The target is inorganic pyrophosphatase, the enzyme that hydrolyses pyrophosphate to phosphate. The site considered here is built mostly from loops, with contributions from strands and a helix, and it mixes aromatic side chains with acidic and basic ones.

Target sequence: MVNLWSGIPPGDDPPDVVNAVIEVISRSRDKYEYNVEWEAFVLDRVIHSSVIFPVEYGFIPQTWYDDNDPLDIMVLSYEPLEVGCIIKVRPIGALVLEDEEGEDPKILSVPLKDPRFEGVHDLKDVHPHLLREIKEFFETYKRLEPRKWVKFKAWKDEKEAKEIIKYAIKLYNKNFRTKKKDY

Starting sequence of the 69-residue helical minibinder: DEEEEIRRKRYRLYVLKRRLRNKGFGSRIYAADADRPDEAASGFESPEDRALVREYLRLKKYLREKDEQ

The two are predicted to dock like this:
């Protein structure tokens, strides 16, 4: 059995091509999270608000961030995905938020192998209203939950998102990788 | 050695964070004062939950101090 966080590479060519492990599928209120100890997906909670996820959502394996979690990633997809699937993606931007646990960037990405996304390289290639919907969702979905809050910080472009990914891979390697190299 | 011990403790911290979130304690452990782990843990009802929160906060403090060195 393979641990989906530590046993899967971050991508074929990070930060340009990365893997996304899907935890929450688009249109769901069921917020699953990968339990690294059980190597299984566990329902963290049903969202308390009457809203649904606007995107496929999960994490990039072998990443770590300052909030003591793996780096979050969103995937735009026409096709429904499944909880626990691994999809190869291209980063195109990042939504940077702050919440009760600190700065919380969420990479925005598109599927590598769907030709309908071949022209999408950066935030400017995404319909502006979709970006507003994503922002509004993450700003509001916790409002009925006690002690939880979210504040919007910025949208970051493709280049900046790739720097966040590189940072998160370096932080994972510093904190969790043994001195023995994985070549 | 010390570097490997720190690595194991970082992994343990991540495991404990997930276990406590799964129990519904995510917001409470985020707000908790890691410099006072016994006081912060005393607010949890079961002895098992108090032990887990105490361990988590002690690890968080220890690793924060190691990162500052």
């Amino acid at each position: 059995m393979v641990n989906l966080w530590s046993g899967i590479p971050p991508g074929d060519d990070p930060p340009d091509v990365v893997n996304a492990v899907i935890e929450v599928i688009s249109r769901s209120r069921d917020k699953y999270e990968y339990n690294v100890e059980w190597e299984a997906f566990v329902l963290d909670r049903v969202i308390h608000s009457s809203v649904i996820f606007p995107v496929e959502y999960g994490f990039i394996p072998q990443t770590w961030y300052d909030d003591n979690d793996p780096l979050d990633i969103m995937v735009l997809s026409y096709e429904p995905l499944e909880v626990g699937c691994i999809i190869k993606v291209r980063p195109i931007g990042a939504l940077v938020l702050e919440d009760e646990e600190g700065e919380d960037p969420k990479i925005l990405s598109v599927p590598l192998k769907d030709p309908r996304f071949e022209g999408v390289h950066d935030l400017k290639d995404v319909h502006p209203h979709l970006l507003r919907e994503i922002k509004e969702f993450f700003e509001t979905y916790k409002r009925l939950e006690p002690r939880k809050w979210v504040k919007f910080k910025a949208w970051k472009d493709e280049k900046e998102a790739k720097e966040i990914i590189k940072y998160a891979i370096k932080l994972y390697n510093k904190n969790f990788r043994t001195k023995k190299k994985d070549y | 050695d010390e570097e490997e011990e720190i690595r194991r403790k970082r992994y343990r911290l991540y495991v404990l964070k997930r276990r406590l979130r799964n129990k519904g304690f995510g917001s409470r452990i985020y707000a908790a004062d890691a410099d006072r782990p016994d006081e912060a843990a005393s607010g949890f009802e079961s002895p098992e939950d108090r032990a887990l929160v105490r361990e988590y906060l002690r690890l968080k403090k220890y690793l924060r101090e190691k990162d500052e060195q």

On the target, W5, V36, W64 and P70 offer a nonpolar patch, E33, E37, D69 and E101 supply negative charge, and K174 to K179 form a stretch near the C terminus. The binder meets these mainly with its first helix, while its second lies by target E100 and K148. All structures and binding outcomes described here come from computation, not measurement. Each round edits the parent, meaning the best design so far, and is judged against it.

Round 1 tests Y14H+K17Y in the first helix. Binder Y14 rests on the nonpolar patch, while K17 forms salt bridges with target D69 and E101 and hydrogen bonds to the backbone of target D67 and N68. With both edits in place, predicted binding is weaker than for the parent. No reliable pose emerges. A smaller, more polar ring and a missing charge could each be responsible.

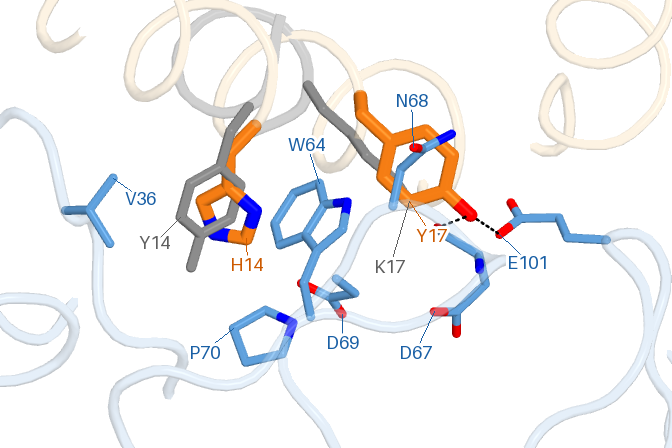
Y14H+K17Y near target V36, W64, D69 and E101, with old side chains in gray, new ones in orange and target residues in blue. Throughout, dashed lines are the polar contacts of just the one model drawn; the text follows the consensus of the predictions, so the two can differ.

Round 2 makes the edit Y11K, replacing a ring that lies against target W5 and V36. Swap in the lysine and the design ends up a weaker binder in the prediction. Its placement is uncertain, but a flexible, charged side chain is probably a poor cover for these nonpolar residues.

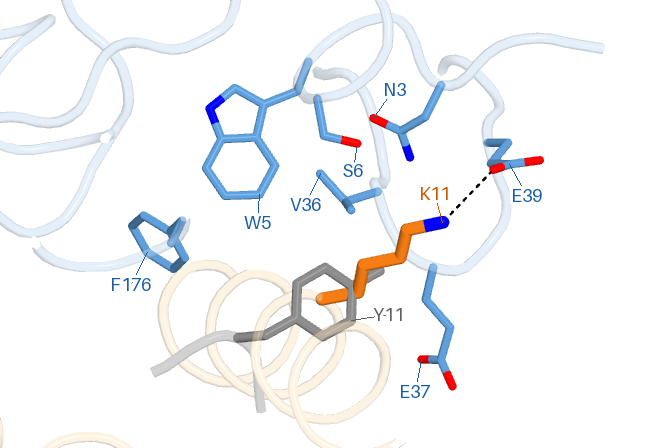
Y11K beside target W5, V36 and E37.

Round 3 combines R19I+S27T. Binder R19 pairs with target E37, and S27, in the second helix, only grazes target E100 and the P146 to K148 loop. The computation suggests that this variant binds worse. It gives no dependable pose; removing the salt bridge is a plausible cause, although the threonine may also contribute.

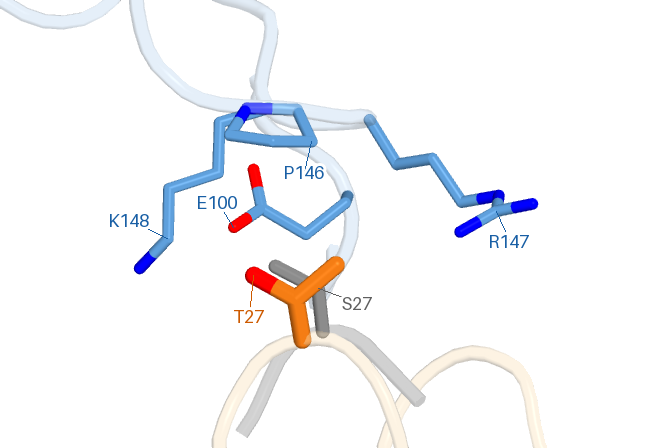
S27T near target E100, P146, R147 and K148.

Round 4 tests K17A+R21K. Binder K17 holds the target's D67 to D69 loop and E101, and R21, a turn further along, bridges to target E33, D69 and E101. For this variant, predicted affinity declines. The binding geometry is unresolved. Alanine cannot pair with a carboxylate, and lysine spans several less readily than arginine does, so either edit could loosen the hold on this acidic region.

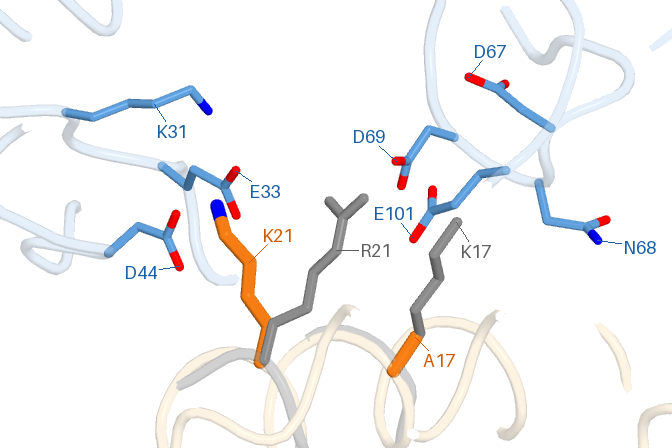
K17A+R21K laid onto the parent's pose, near target E33, D69 and E101.

Round 5 introduces L13M+Y30A. Binder L13 has no lasting contact with the target, whereas Y30, in the second helix, lies against target E100 and E101 and hydrogen bonds to the E100 backbone. With the pair in place, modelled binding is far stronger, and the variant becomes the parent. M13 reaches target N68, and A30 still touches both glutamates without the hydrogen bond. Added packing at 13 or reduced bulk at 30 might explain the gain, but neither edit is tested alone.

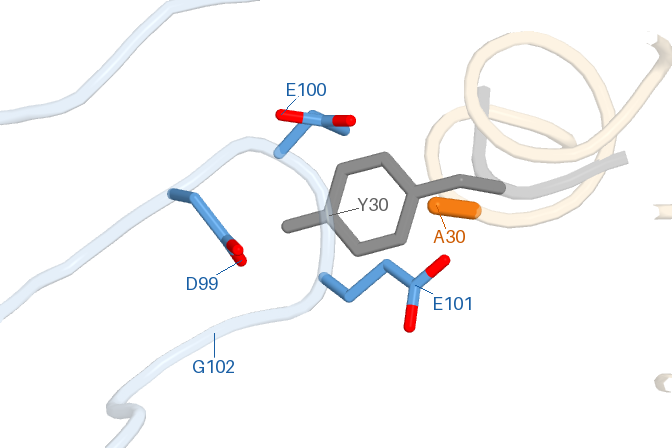
Y30A beside the target loop from D99 to G102.

Round 6 applies M13A+R21M. Binder M13 touches target N68, and R21 pairs with target E33 and E101 while lying near the positive target residues K31 and R45. These edits leave a much weaker predicted binder. A13 has no steady partner, M21 merely brushes target E33 and D44, and binder Y11 loses target V36. Any relief from charge repulsion appears to be outweighed by the lost salt bridges and packing.

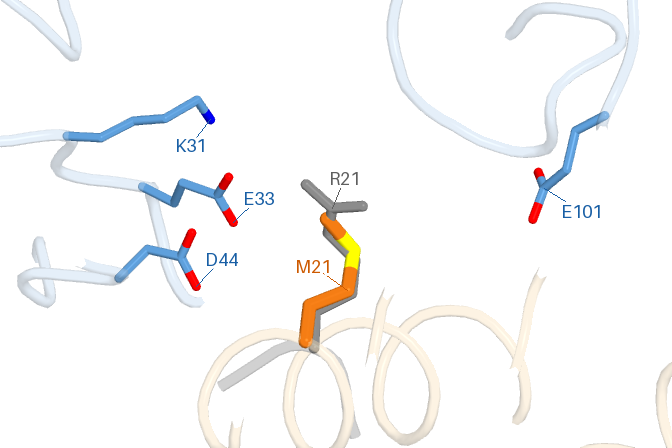
R21M among target K31, E33, D44 and E101.

Round 7 tests V15Y, at a first-helix position that sits against target E37. By the prediction, this variant binds far worse. The tyrosine finds no stable contact and the binder shifts. New contacts appear, including a salt bridge from binder R12 to target E37, but binder Y14 leaves target W5, V36 and P70. The large ring probably does not fit where valine did, and displaces the helix.

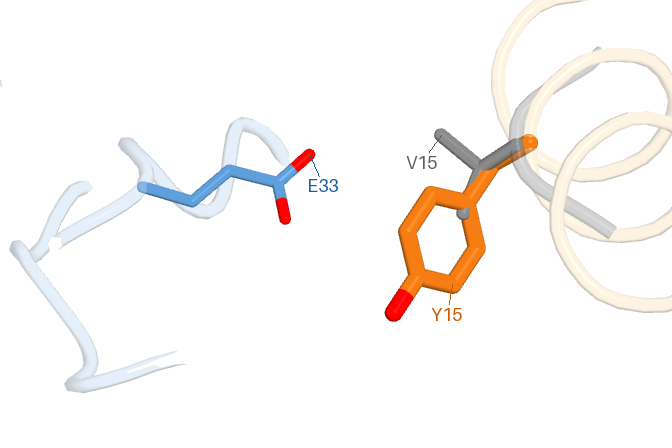
V15Y near target E33, with the parent laid onto the variant's pose.

Round 8 makes the edits Y11V+Y14I. Both tyrosines contact target W5 and V36, and Y14 also reaches target W64 and P70. Computed affinity falls sharply, and no trustworthy pose is found. Both replacements are hydrophobic, which suggests that the patch needs the reach or flat shape of a ring as well as nonpolar character.

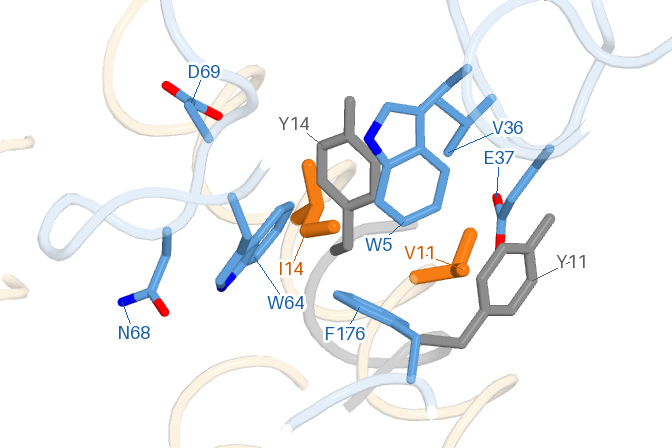
Y11V+Y14I facing target W5, V36 and W64.

Round 9 tests Y11W+A30H, enlarging the binder residue on target W5 and V36 and the one on target E100 and E101. With these in place, predicted binding is much weaker than for the parent. Yet W11 keeps its partners and adds target S6, while H30 gains hydrogen bonds to the backbone of both glutamates. The contacts do not explain the loss, and they show that a fuller interface need not be a better one.

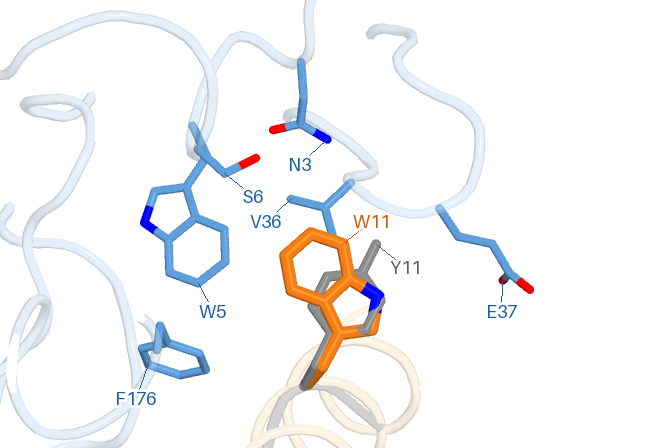
Y11W near target W5, S6 and V36.

Round 10 reverses a charge with R18E, where the arginine forms salt bridges with target E33 and D69. Swap in glutamate and the design is expected to bind much like the parent, which is retained. E18 settles against target N35 and hydrogen bonds to the backbone of target V36, while binder R21 loses its bridge to target E33. The salt bridges of R18 thus seem dispensable, or are offset by the new contacts.

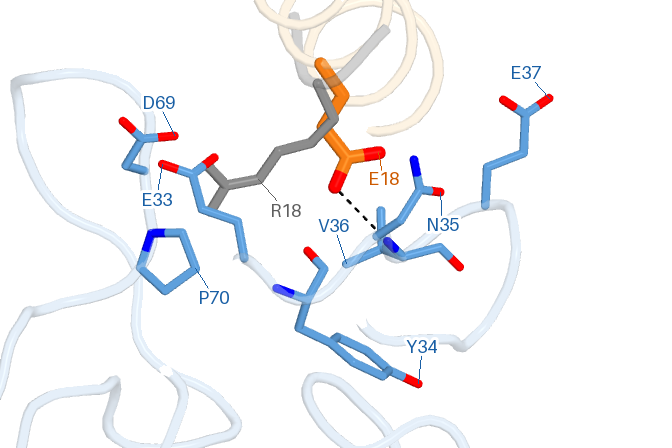
R18E among target E33, N35, V36 and D69.

Round 11 combines K17A+K60R. Binder K17 engages the target's D67 to D69 loop and E101, whereas K60, in the fourth helix, scarcely reaches target N68. The model suggests far worse binding and cannot place the binder with confidence. Because K60R is a conservative edit at the periphery, losing K17 is the likelier cause, consistent with rounds 1 and 4 but not isolated here.

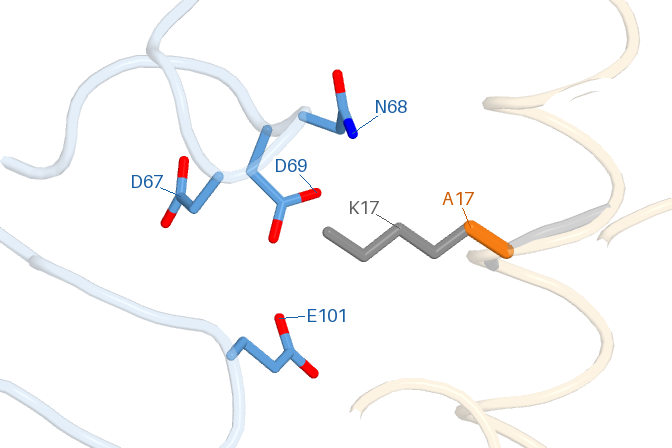
K17A laid onto the parent's pose, beside target D67, N68, D69 and E101.

Round 12 tests Y14I alone, replacing the ring on target W5, V36, W64 and P70. For this variant, predicted affinity declines. In a shifted pose, I14 keeps target W5 and W64 and adds F176, but gives up V36 and P70, and binder R7, R10 and V15 also lose packing. Tyrosine apparently spans the patch in a way that helps seat the whole helix.

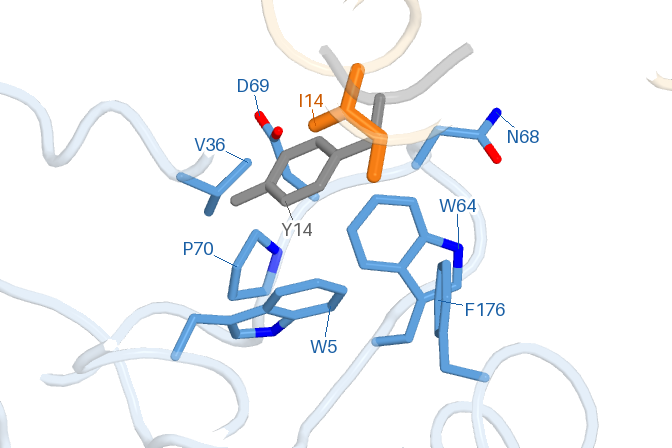
Y14I among target W5, V36, W64, P70 and F176.

Round 13 introduces N22Y late in the first helix, where asparagine makes only glancing contact with target N35, V42 and D44. With tyrosine in place, computed binding is stronger, and the edit is carried forward. Y22 lies against target W38 and V42, and the neighbouring binder R21 gains a salt bridge to target D44. The ring probably helps by covering nonpolar surface that asparagine left exposed.

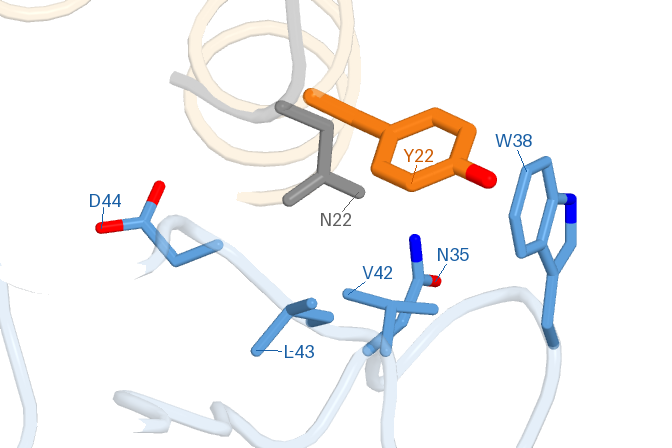
N22Y beside target N35, W38, V42 and D44.

Round 14 applies S27K+R28A to the second helix. Binder S27 rests against target K148, and R28 sits near the like charge of target R147. The design ends up a far weaker predicted binder. K27 keeps target K148 and pairs with target E145, but approaches target R45, while A28 makes no lasting contact. Binder R21 exchanges target D44 for D69. A long cation may be unwelcome among these basic residues, though the loss of R28 could matter too.

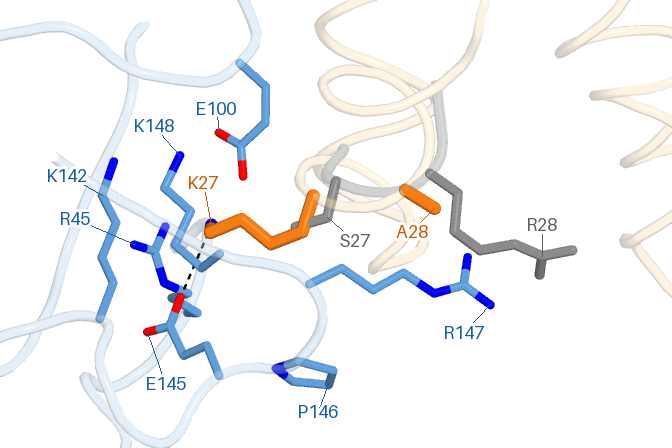
S27K+R28A near target R45, E145, R147 and K148.

Round 15 tests S27D+A30T. Binder S27 contacts target K148, and A30 in this parent only skims target E100 and E101. On the prediction, the variant plausibly binds about as well as the parent, which stays. D27 lies near the like charge of target E145, T30 lightly touches target E101 and R147, and binder K60 replaces K17 as the partner of target E101. Fairly small side chains seem tolerated here, at least in this combination.

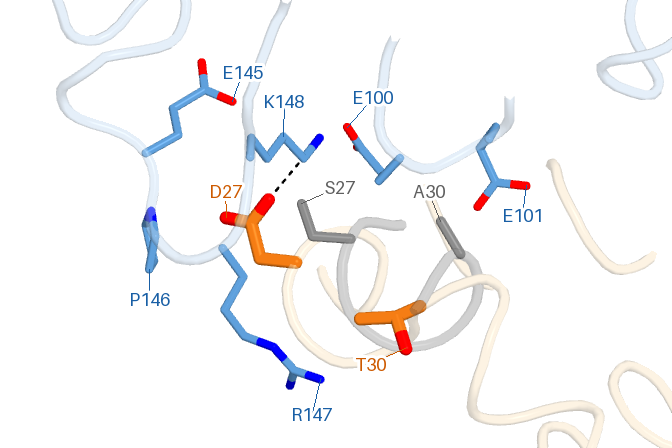
S27D+A30T near target E100, E101, E145 and K148.

Round 16 makes the edits R10H+R18V. Binder R10 lies along target N175 and F176, while R18 bridges to target E33 and D69 and hydrogen bonds to the backbone of target Y34. Predicted affinity improves, and the variant becomes the parent. H10 keeps the packing and adds a hydrogen bond to target N175, V18 rests on target N35, and binder R21 gains target D69 while releasing D44. Removing R18 may ease competition among the binder's cations for the same carboxylates, in keeping with round 10, but the credit cannot be divided between the edits.

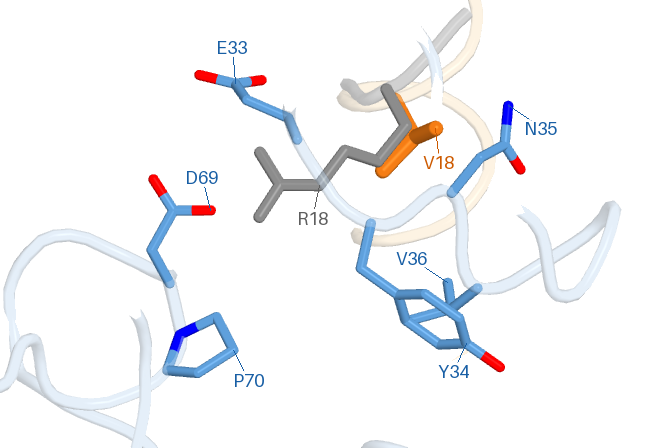
R18V among target E33, Y34, N35 and D69.

Round 17 tests Y22Q, replacing the ring on target W38 and V42. With glutamine in place, modelled binding is about the same, and the parent keeps its tyrosine. Q22 loses target W38, retains V42, and both touches and hydrogen bonds to target N35. Since glutamine and tyrosine are both longer than asparagine, reach may matter more here than aromaticity.

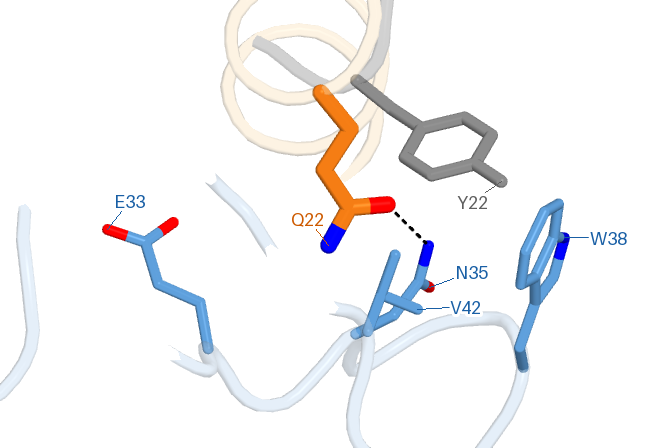
Y22Q beside target N35, W38 and V42.

Round 18 makes the single edit K17Y, at the lysine that binds the backbone of target D67 and N68 and the carboxylates of target D69 and E101. Swap in tyrosine and the design is predicted to be a much weaker binder. Y17 offers only a hydrogen bond to target E101, while binder M13 loses target N68 and binder R7 loses target T178. A neutral ring apparently cannot replace an ammonium group that satisfies backbone oxygens and acidic side chains together.

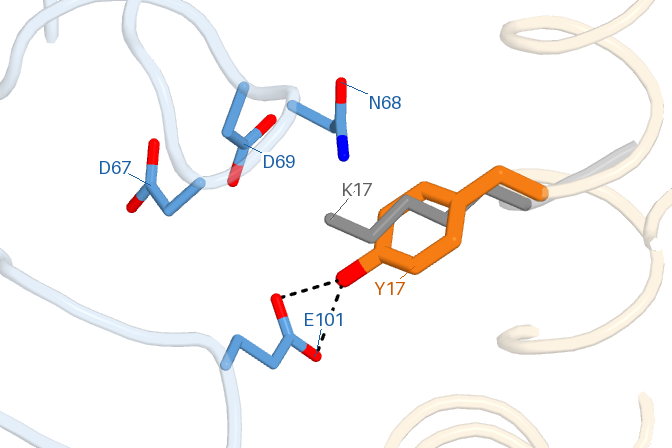
K17Y beside target D67, N68, D69 and E101.

The best design overall is that of round 16. It carries R10H+L13M+R18V+N22Y+Y30A, has a confidently modelled interface, and is predicted to bind far better than the starting design.

Final sequence: DEEEEIRRKHYRMYVLKVRLRYKGFGSRIAAADADRPDEAASGFESPEDRALVREYLRLKKYLREKDEQ

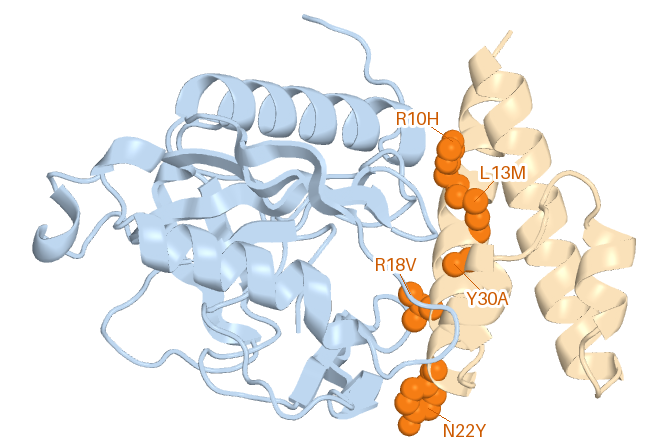
The whole final complex, with the target in pale blue, the binder in pale orange and side chains that differ from the start as orange spheres.

The predictions favor a first helix that serves both the nonpolar and the acidic parts of the site. Tyrosines at binder positions 11 and 14 cover the patch around target W5, with Y14 extending to target V36, W64 and P70. Lysine at 17 is the best-supported polar requirement, engaging the target's D67 to D69 loop and E101. Arginines at 19, facing target E37, and 21, facing target E33 and D69, also appear worth keeping, although each is edited only in combination. Position 15 suits a compact residue such as valine, and 22 suits tyrosine or glutamine, long enough to lie against target V42. Position 18 needs no positive charge despite its acidic neighbours.

Binder M13 with A30, and H10 with V18, are favored as pairs. In the final model, binder E3, R7, H10 and D67 also hold the target's K174 to K179 stretch, though their individual contributions are untested. The predictions advise against trading the rings at 11 and 14 for smaller or charged side chains, removing the charge at 17, or placing a bulky ring at 15, and they also disfavor the combinations Y11W+A30H and S27K+R28A.